Side-chain substitutions in a minibinder against a bacterial SnoaL-like domain-containing protein

The target, a bacterial SnoaL-like domain-containing protein, is represented by the sequence: MEGVPSTLLGKMYQEHIQYLLDKDIEGILNNQYTEDALLISSFTKEPQYFKGREQLKEHFQGILAIENLQTEVTFWAETDDPQTLMIVEAITMKTPEGEAKMRFADSWVLRDGKIAIHFAGMTQYPDGSVA

The starting design is a minibinder of 94 residues: SVREKIAKALLELARAAGKKDGLTDEETEKEIEKAKNAKARIFPAPKEKYEDVYLEFLKAQTKAAAIGLENPEADPRLVLNHVLPQILVLFTNN

Predicted starting complex, target first:
Amino acid sequence: MEGVPSTLLGKMYQEHIQYLLDKDIEGILNNQYTEDALLISSFTKEPQYFKGREQLKEHFQGILAIENLQTEVTFWAETDDPQTLMIVEAITMKTPEGEAKMRFADSWVLRDGKIAIHFAGMTQYPDGSVA
Amino acid sequence: SVREKIAKALLELARAAGKKDGLTDEETEKEIEKAKNAKARIFPAPKEKYEDVYLEFLKAQTKAAAIGLENPEADPRLVLNHVLPQILVLFTNN
Repeated sequence: MEGVPSTLLGKMYQEHIQYLLDKDIEGILNNQYTEDALLISSFTKEPQYFKGREQLKEHFQGILAIENLQTEVTFWAETDDPQTLMIVEAITMKTPEGEAKMRFADSWVLRDGKIAIHFAGMTQYPDGSVA
Repeated sequence: SVREKIAKALLELARAAGKKDGLTDEETEKEIEKAKNAKARIFPAPKEKYEDVYLEFLKAQTKAAAIGLENPEADPRLVLNHVLPQILVLFTNN
């Protein structure tokens, strides 16, 4: 995948995308997130919080309702201690109003090889406004 | 400069998160210094200038850290661990 390095986190990111394409919410949560993981999202302009399995399941169910999700990684940084991933993605998806293009800044802080905190921060909204 | 504003914000957030986590000021500054001296692997995007994408990332992530620090359900240590790598990236071999 372009923009994704051949690293452990690069493999984990590719697996993350594959779980989403397969609509395998249980696979993603059981294999990639801690049980108490916190996801902070600015998908809307007001922040949303999802903590633990039930709330994260609701978050991912909402994402999977969006058709033709396509991603391109445009920035990638990793650290080892703590183990983290920091990326920017250009995303294309289909909405009821048509095709939307947006950009996210994503980060993962891992604990014991699983995501303990995940921020999915919009940097460019579908209306073209910047965060 | 925008870089200087982000650097100031990240340092302030790290200090606030460290305090909320129960670290002394000295312990927090040791974590910050450790982050400044650590190594990151950075893979710039082939289609965009590194500096533009880098600042875009840091703006979004400083907002995330501030939001996380205000949430009583967020573990302050995880917020600190979110902020410290951004400081590392900011100070990595530029």

The site lies mainly on the target's β-strands. A binder strand pairs with the stretch from target Thr74 to Glu78 through backbone hydrogen bonds. The binder's third helix lies across target Phe75, Met86, Val88 and Phe119, while its fourth helix reaches target Thr79, Pro82, Thr84 and Ile117. Salt bridges to target Glu72, Glu78, Asp80, Asp81 and Arg103 supplement this packing. All structures here, and all verdicts on binding, come from computational prediction rather than measurement. Each trial alters the binder and is compared with the current lead, the best design up to that point.

The first trial, Pro85Tyr in the fourth helix, is predicted to destabilize the complex. Proline rests against target Thr84 and Met86, and tyrosine keeps both contacts while adding target Thr79 and Leu85. Binder Ile67 also gains contact with target Ile40. The added packing does not pay, perhaps because the long aromatic side chain sits beside two threonines without forming a hydrogen bond to either. The starting design remains the current lead.

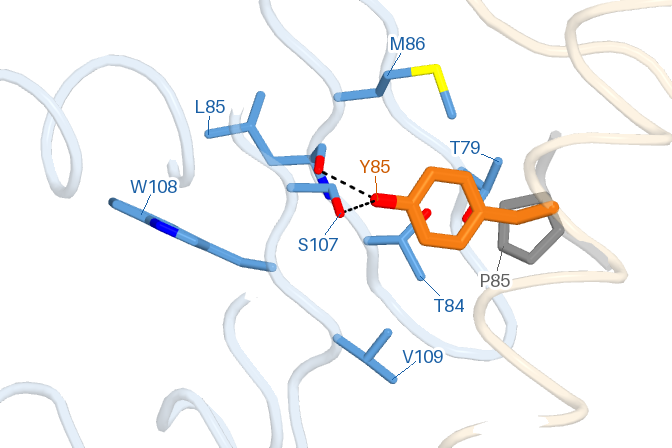
Pro85Tyr beside target Thr79, Thr84, Leu85 and Met86, with the old side chain in gray, the new one in orange and target residues in blue. Only one of the repeated predictions is pictured each time, with dashes for its possible hydrogen bonds; some don't hold up in repeat predictions, and the text doesn't count them.

Lys47Met, in the loop after the binder's strand, leaves predicted stability essentially unchanged. Lysine forms a salt bridge with target Glu72, whereas methionine finds no lasting partner. The ion pair seems to contribute little, as is common where water competes for charged groups, but the substitution offers no advantage and is not retained.

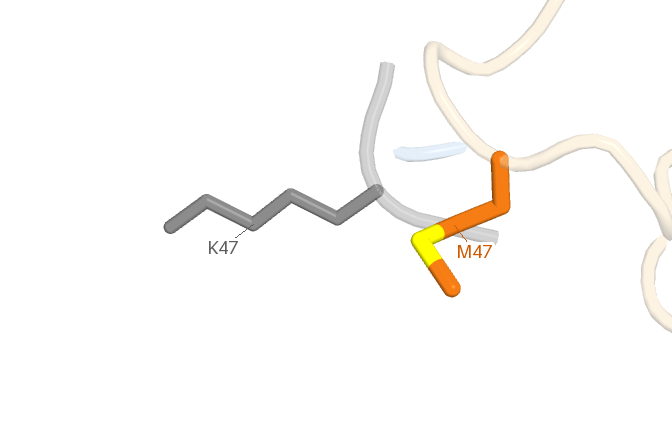
Lys47Met, with the earlier binder superimposed on the new pose and no target residue near enough to draw.

Leu88Gln, in the fourth helix, is predicted to stabilize the complex greatly. Both side chains lie against target Thr79, and the only added contact is between binder Pro85 and target Pro82. An amide may suit the polar surroundings of target Thr79 and Asp81 better than a hydrocarbon does, although the contacts hardly explain so large an effect. This variant becomes the current lead.

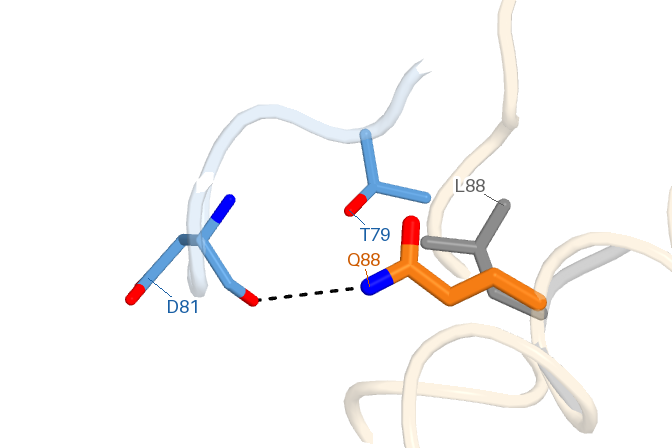
Leu88Gln next to target Thr79 and Asp81.

The double substitution Gln61Arg/Ala64Ile, in the third helix, is predicted to destabilize the complex. Arginine preserves glutamine's hydrogen bond to target Ser107, adds others to the backbone of target Ala105 and Phe119, and leans on the latter. Isoleucine extends alanine's contact with target Phe119 to Gly121. Crowding, or the cost of partly burying a charge, could outweigh these gains. Neither substitution is tested alone, so the loss cannot be apportioned, and both are dropped.

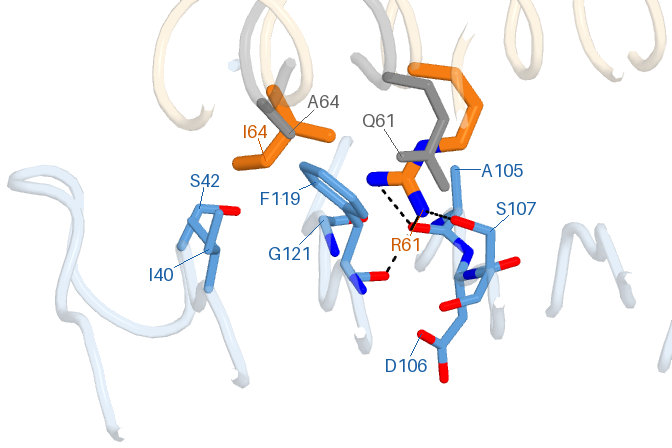
Gln61Arg/Ala64Ile among target Ala105, Ser107, Phe119 and Gly121.

In the binder's strand, Phe43Ala/Pro44His also gives a predicted destabilization. Alanine keeps the backbone hydrogen bond with target Trp76 and still touches Pro5 and Trp76, but it lacks the ring's reach to target Thr7 and Glu78. Histidine, replacing a proline with no persistent contact, meets target Gly3 and Thr74 and bonds to the backbone of Val73 and Trp76. The lost aromatic packing is a plausible cause, though the two effects cannot be separated. The pair is set aside.

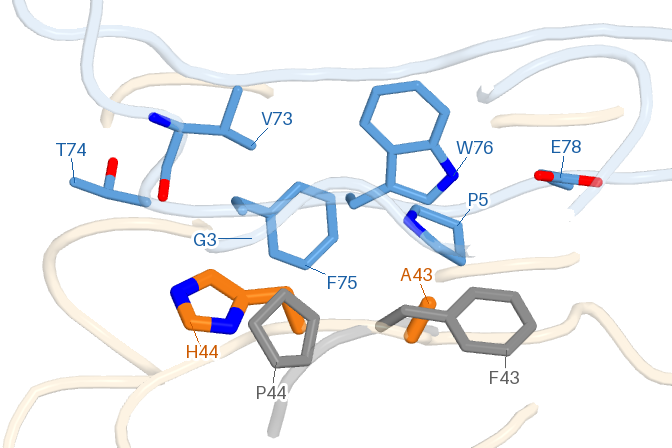
Phe43Ala/Pro44His with target Gly3, Pro5, Val73, Thr74, Trp76 and Glu78.

Ala40Asn, in the loop leading into the strand, is predicted to destabilize the complex and is not kept. Alanine and asparagine alike only graze target Glu78 and Thr79, so the contacts give no explanation. One possibility is that a small residue better supports the local backbone shape.

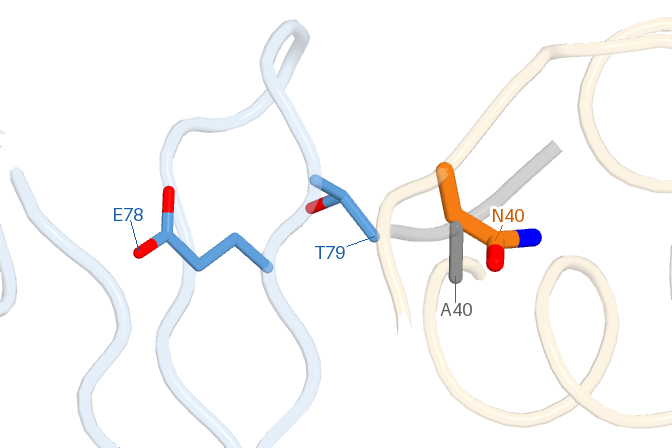
Ala40Asn near target Glu78 and Thr79.

Predicted stability also falls with Leu78Val in the fourth helix. Leucine spans target Ala116 and Ile117, while the shorter valine reaches only Ile117. The backbone hydrogen bond from binder Glu73 to target Lys51 disappears, as do the contacts of binder Asn81 and Pro85 with target Pro82 and Thr79, respectively. Leucine, which is longer and more favorable in helices, probably helps seat this whole segment, and it stays.

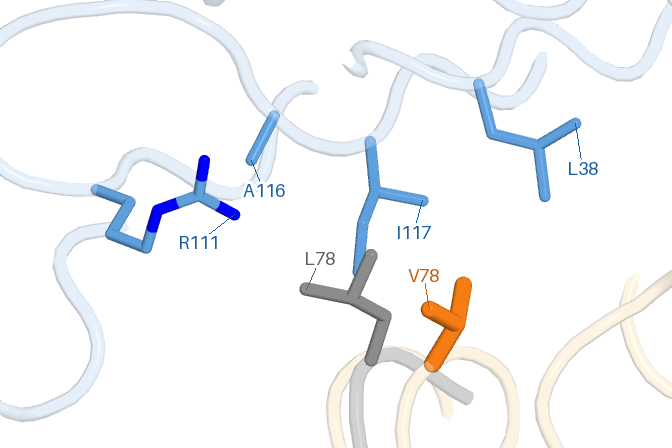
Leu78Val facing target Leu38, Arg111, Ala116 and Ile117.

Phe57Glu, in the third helix, is predicted to destabilize the complex. The phenyl ring covers target Met86, Ile87, Val88 and Ala105. Glutamate touches target Phe75, Met86 and Val88 instead, and binder Pro85 loses its contact with target Met86. A carboxylate on this nonpolar patch would shed water without gaining a countercharge, which is the likely penalty. The current lead keeps its phenylalanine.

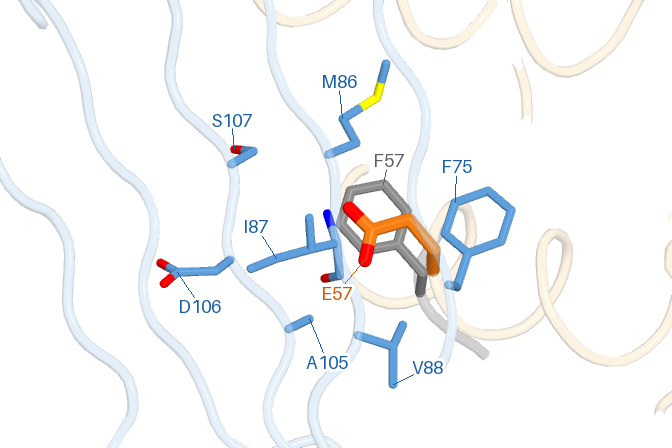
Phe57Glu over target Phe75, Met86, Ile87, Val88 and Ala105.

Pro44Val/Pro85Ser replaces prolines in the strand and the fourth helix, and is predicted to stabilize the complex substantially. Valine settles against target Phe75, where proline had no regular partner. Serine stays close to target Thr79, Thr84 and Met86 and, while giving up Pro82, forms hydrogen bonds to both threonines. Binder Glu73 also gains packing against target Lys51. Removing proline restores a backbone NH, which may benefit strand and helix alike. The credit belongs to the pair, and both substitutions join Gln88 in the current lead.

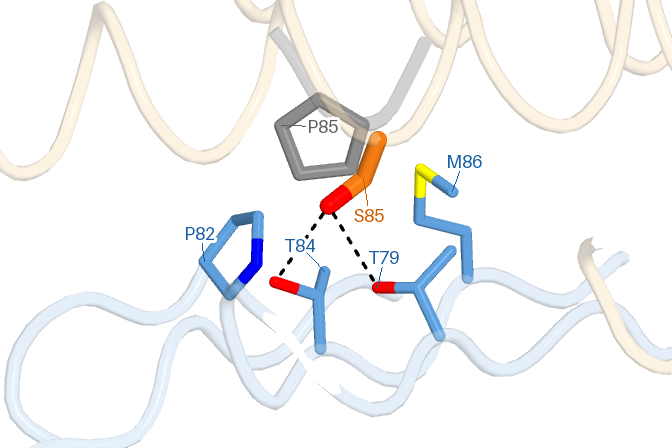
Pro85Ser with target Thr79, Pro82, Thr84 and Met86.

At the same helical position, Ser85His makes no appreciable difference to predicted stability. Histidine maintains the hydrogen bonds to target Thr79 and Thr84, adds one to the backbone of Asp80 and touches Pro82. Binder Gln61 gains contacts with target Ala105 and Phe119, but binder Lys34 and Gln88 lose their polar links to target Asp81, and binder His82 parts from target Val109. These changes may cancel, with the threonine hydrogen bonds mattering more than side-chain size. Serine is retained.

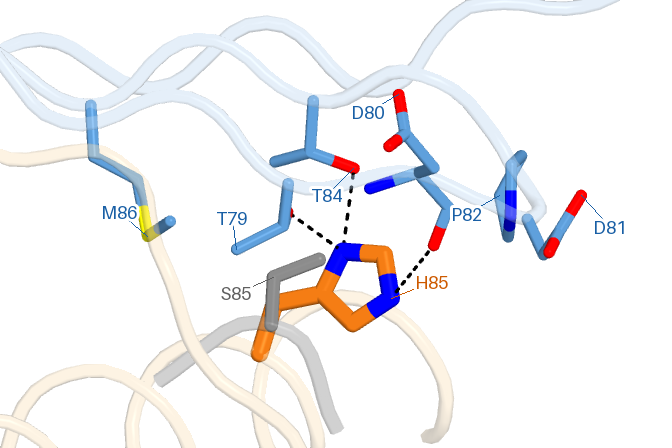
Ser85His beside target Thr79, Asp80, Asp81, Pro82, Thr84 and Met86.

Val89Trp, one turn further along the fourth helix, is predicted to destabilize the complex severely. Valine makes only light contact with target Ala77 and Met86, whereas tryptophan presses on both and on Phe75. Meanwhile binder Glu56 loses its hydrogen bond and packing with target Thr123, and binder Ser85 its hydrogen bond to target Thr79. The indole appears to act as a wedge that disturbs other parts of the interface, and it is rejected.

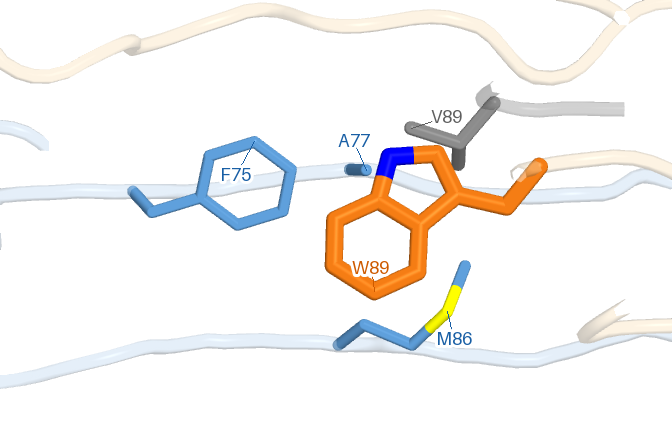
Val89Trp against target Phe75, Ala77 and Met86.

Ala45Tyr, just beyond the binder's strand, is predicted to be roughly neutral. The backbone hydrogen bond with target Thr74 persists, while side-chain contact shifts from that residue to target Gly3. This position seems to act chiefly through its main chain, and alanine remains in place.

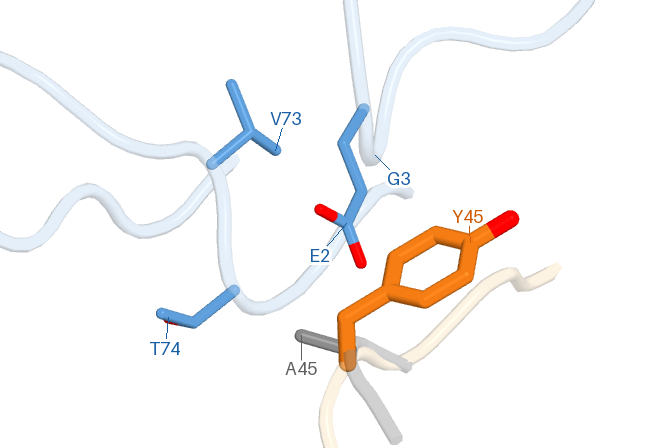
Ala45Tyr near target Glu2, Gly3, Val73 and Thr74.

With Tyr54Ile in the third helix, the modelled complex is about as stable as before. Either residue lies against target Phe75, and the added contacts of binder Phe43 with target Gly3 and binder Phe57 with target Ala105 bring no clear benefit. An aromatic ring is apparently unnecessary here. The current lead is unchanged.

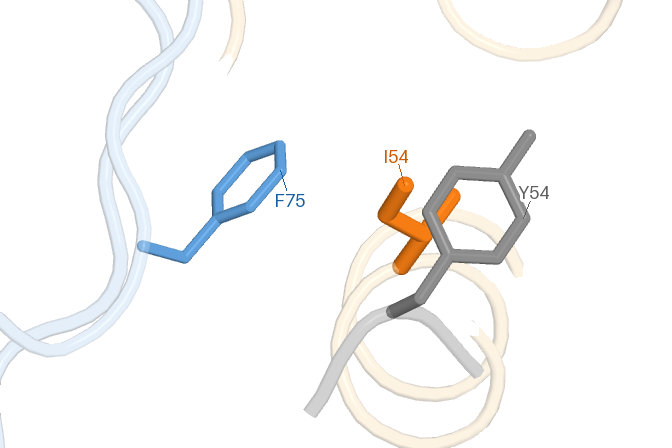
Tyr54Ile alongside target Phe75.

A large predicted destabilization follows from Ala40Glu, in the loop before the strand. Where alanine brushes target Glu78 and Thr79, glutamate places a negative charge near target Asp80. Binder Arg41 loses both its backbone hydrogen bond and its salt bridge with target Glu78, and binder Phe43 leaves target Pro5. New contacts from binder Phe43 and Pro46 to target Phe75 and Thr74 do not compensate. Repulsion probably loosens this end of the strand, although the earlier loss with neutral asparagine suggests that charge is only part of the problem. Alanine stays.

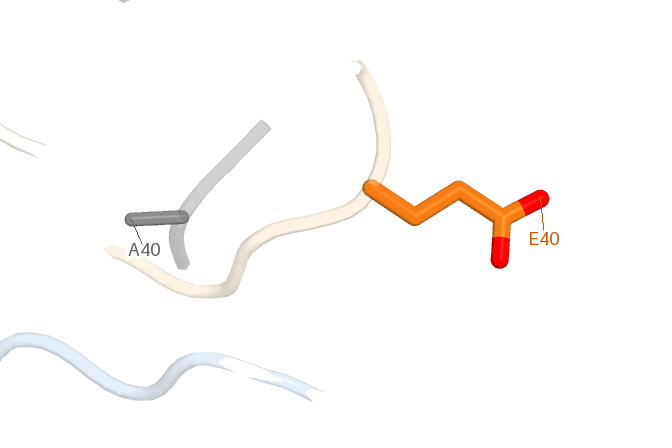
Ala40Glu, with the earlier binder overlaid on the new pose and no target residue within drawing range.

Tyr54Lys is predicted to stabilize the complex and enters the current lead. Like tyrosine and isoleucine at this third-helix position, lysine contacts target Phe75, presumably through its methylene groups. Binder Phe57 and Gln61 gain packing against target Ala105, and binder His82 against target Ser107. A flexible chain may let the helices settle more closely. Lysine forms no salt bridge with the target, so the gain cannot be assigned to a particular charge pair.

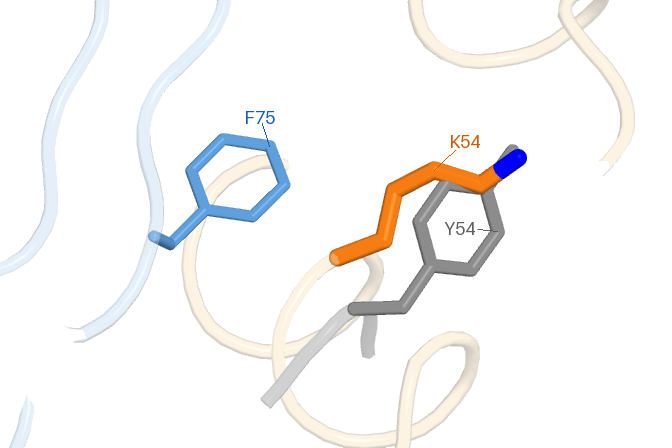
Tyr54Lys alongside target Phe75.

Ala65Phe, further along the third helix, is predicted to destabilize the complex. Phenylalanine turns alanine's glancing contact with target Phe119 into full packing. However, binder Gln61 and Glu73 lose their packing with target Ala105 and Lys51, respectively, and the salt bridge from binder Asp75 to target Arg111 breaks. As with tryptophan at binder position 89, extra bulk seems to displace other interactions. The substitution is discarded.

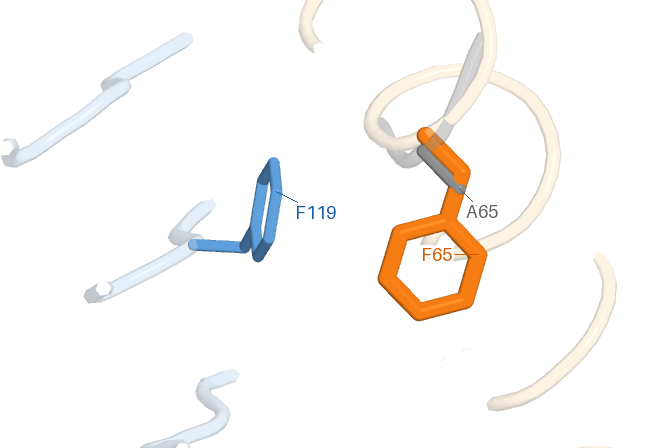
Ala65Phe next to target Phe119.

The best design overall carries Pro44Val/Tyr54Lys/Pro85Ser/Leu88Gln. Its interface is modelled with confidence, and its complex is predicted to be far more stable than that of the starting design. Its sequence is: SVREKIAKALLELARAAGKKDGLTDEETEKEIEKAKNAKARIFVAPKEKYEDVKLEFLKAQTKAAAIGLENPEADPRLVLNHVLSQIQVLFTNN

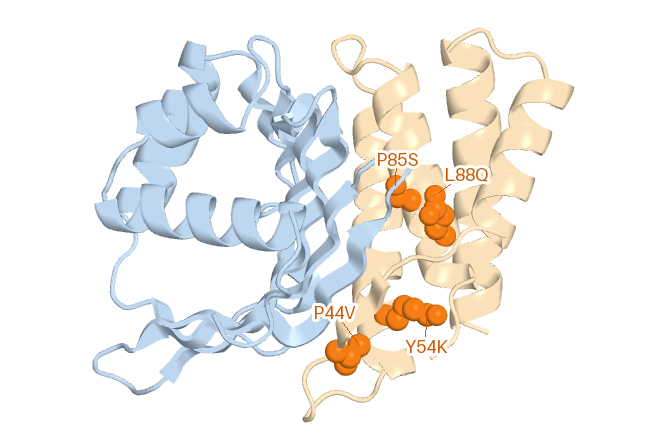
The whole final complex, with the target in pale blue, the binder in pale orange and the side chains that differ from the start as orange spheres.

Taken together, the predictions favor a binder that pairs its backbone with target Thr74, Trp76 and Glu78 and covers the adjoining nonpolar surface with well-fitted side chains. On the binder, these are Phe57 over target Met86 and Val88, Leu78 against target Ala116 and Ile117, and probably Phe43 and Val44, which are tested only in paired substitutions. Near target Thr79 the preference turns polar: glutamine at binder position 88, and serine or histidine at position 85 to bond with target Thr79 and Thr84. Lysine is the best residue tried at binder position 54, while positions 45 and 47 tolerate the changes made.

The predictions disfavor an acidic side chain on the nonpolar patch or near target Asp80, and a shorter side chain in place of binder Leu78. They also favor keeping binder Ala40, Ala65 and Val89 small, and avoiding tyrosine at position 85 or joint enlargement of positions 61 and 64. On this surface, a larger side chain often adds contacts of its own while lowering the predicted stability of the complex as a whole.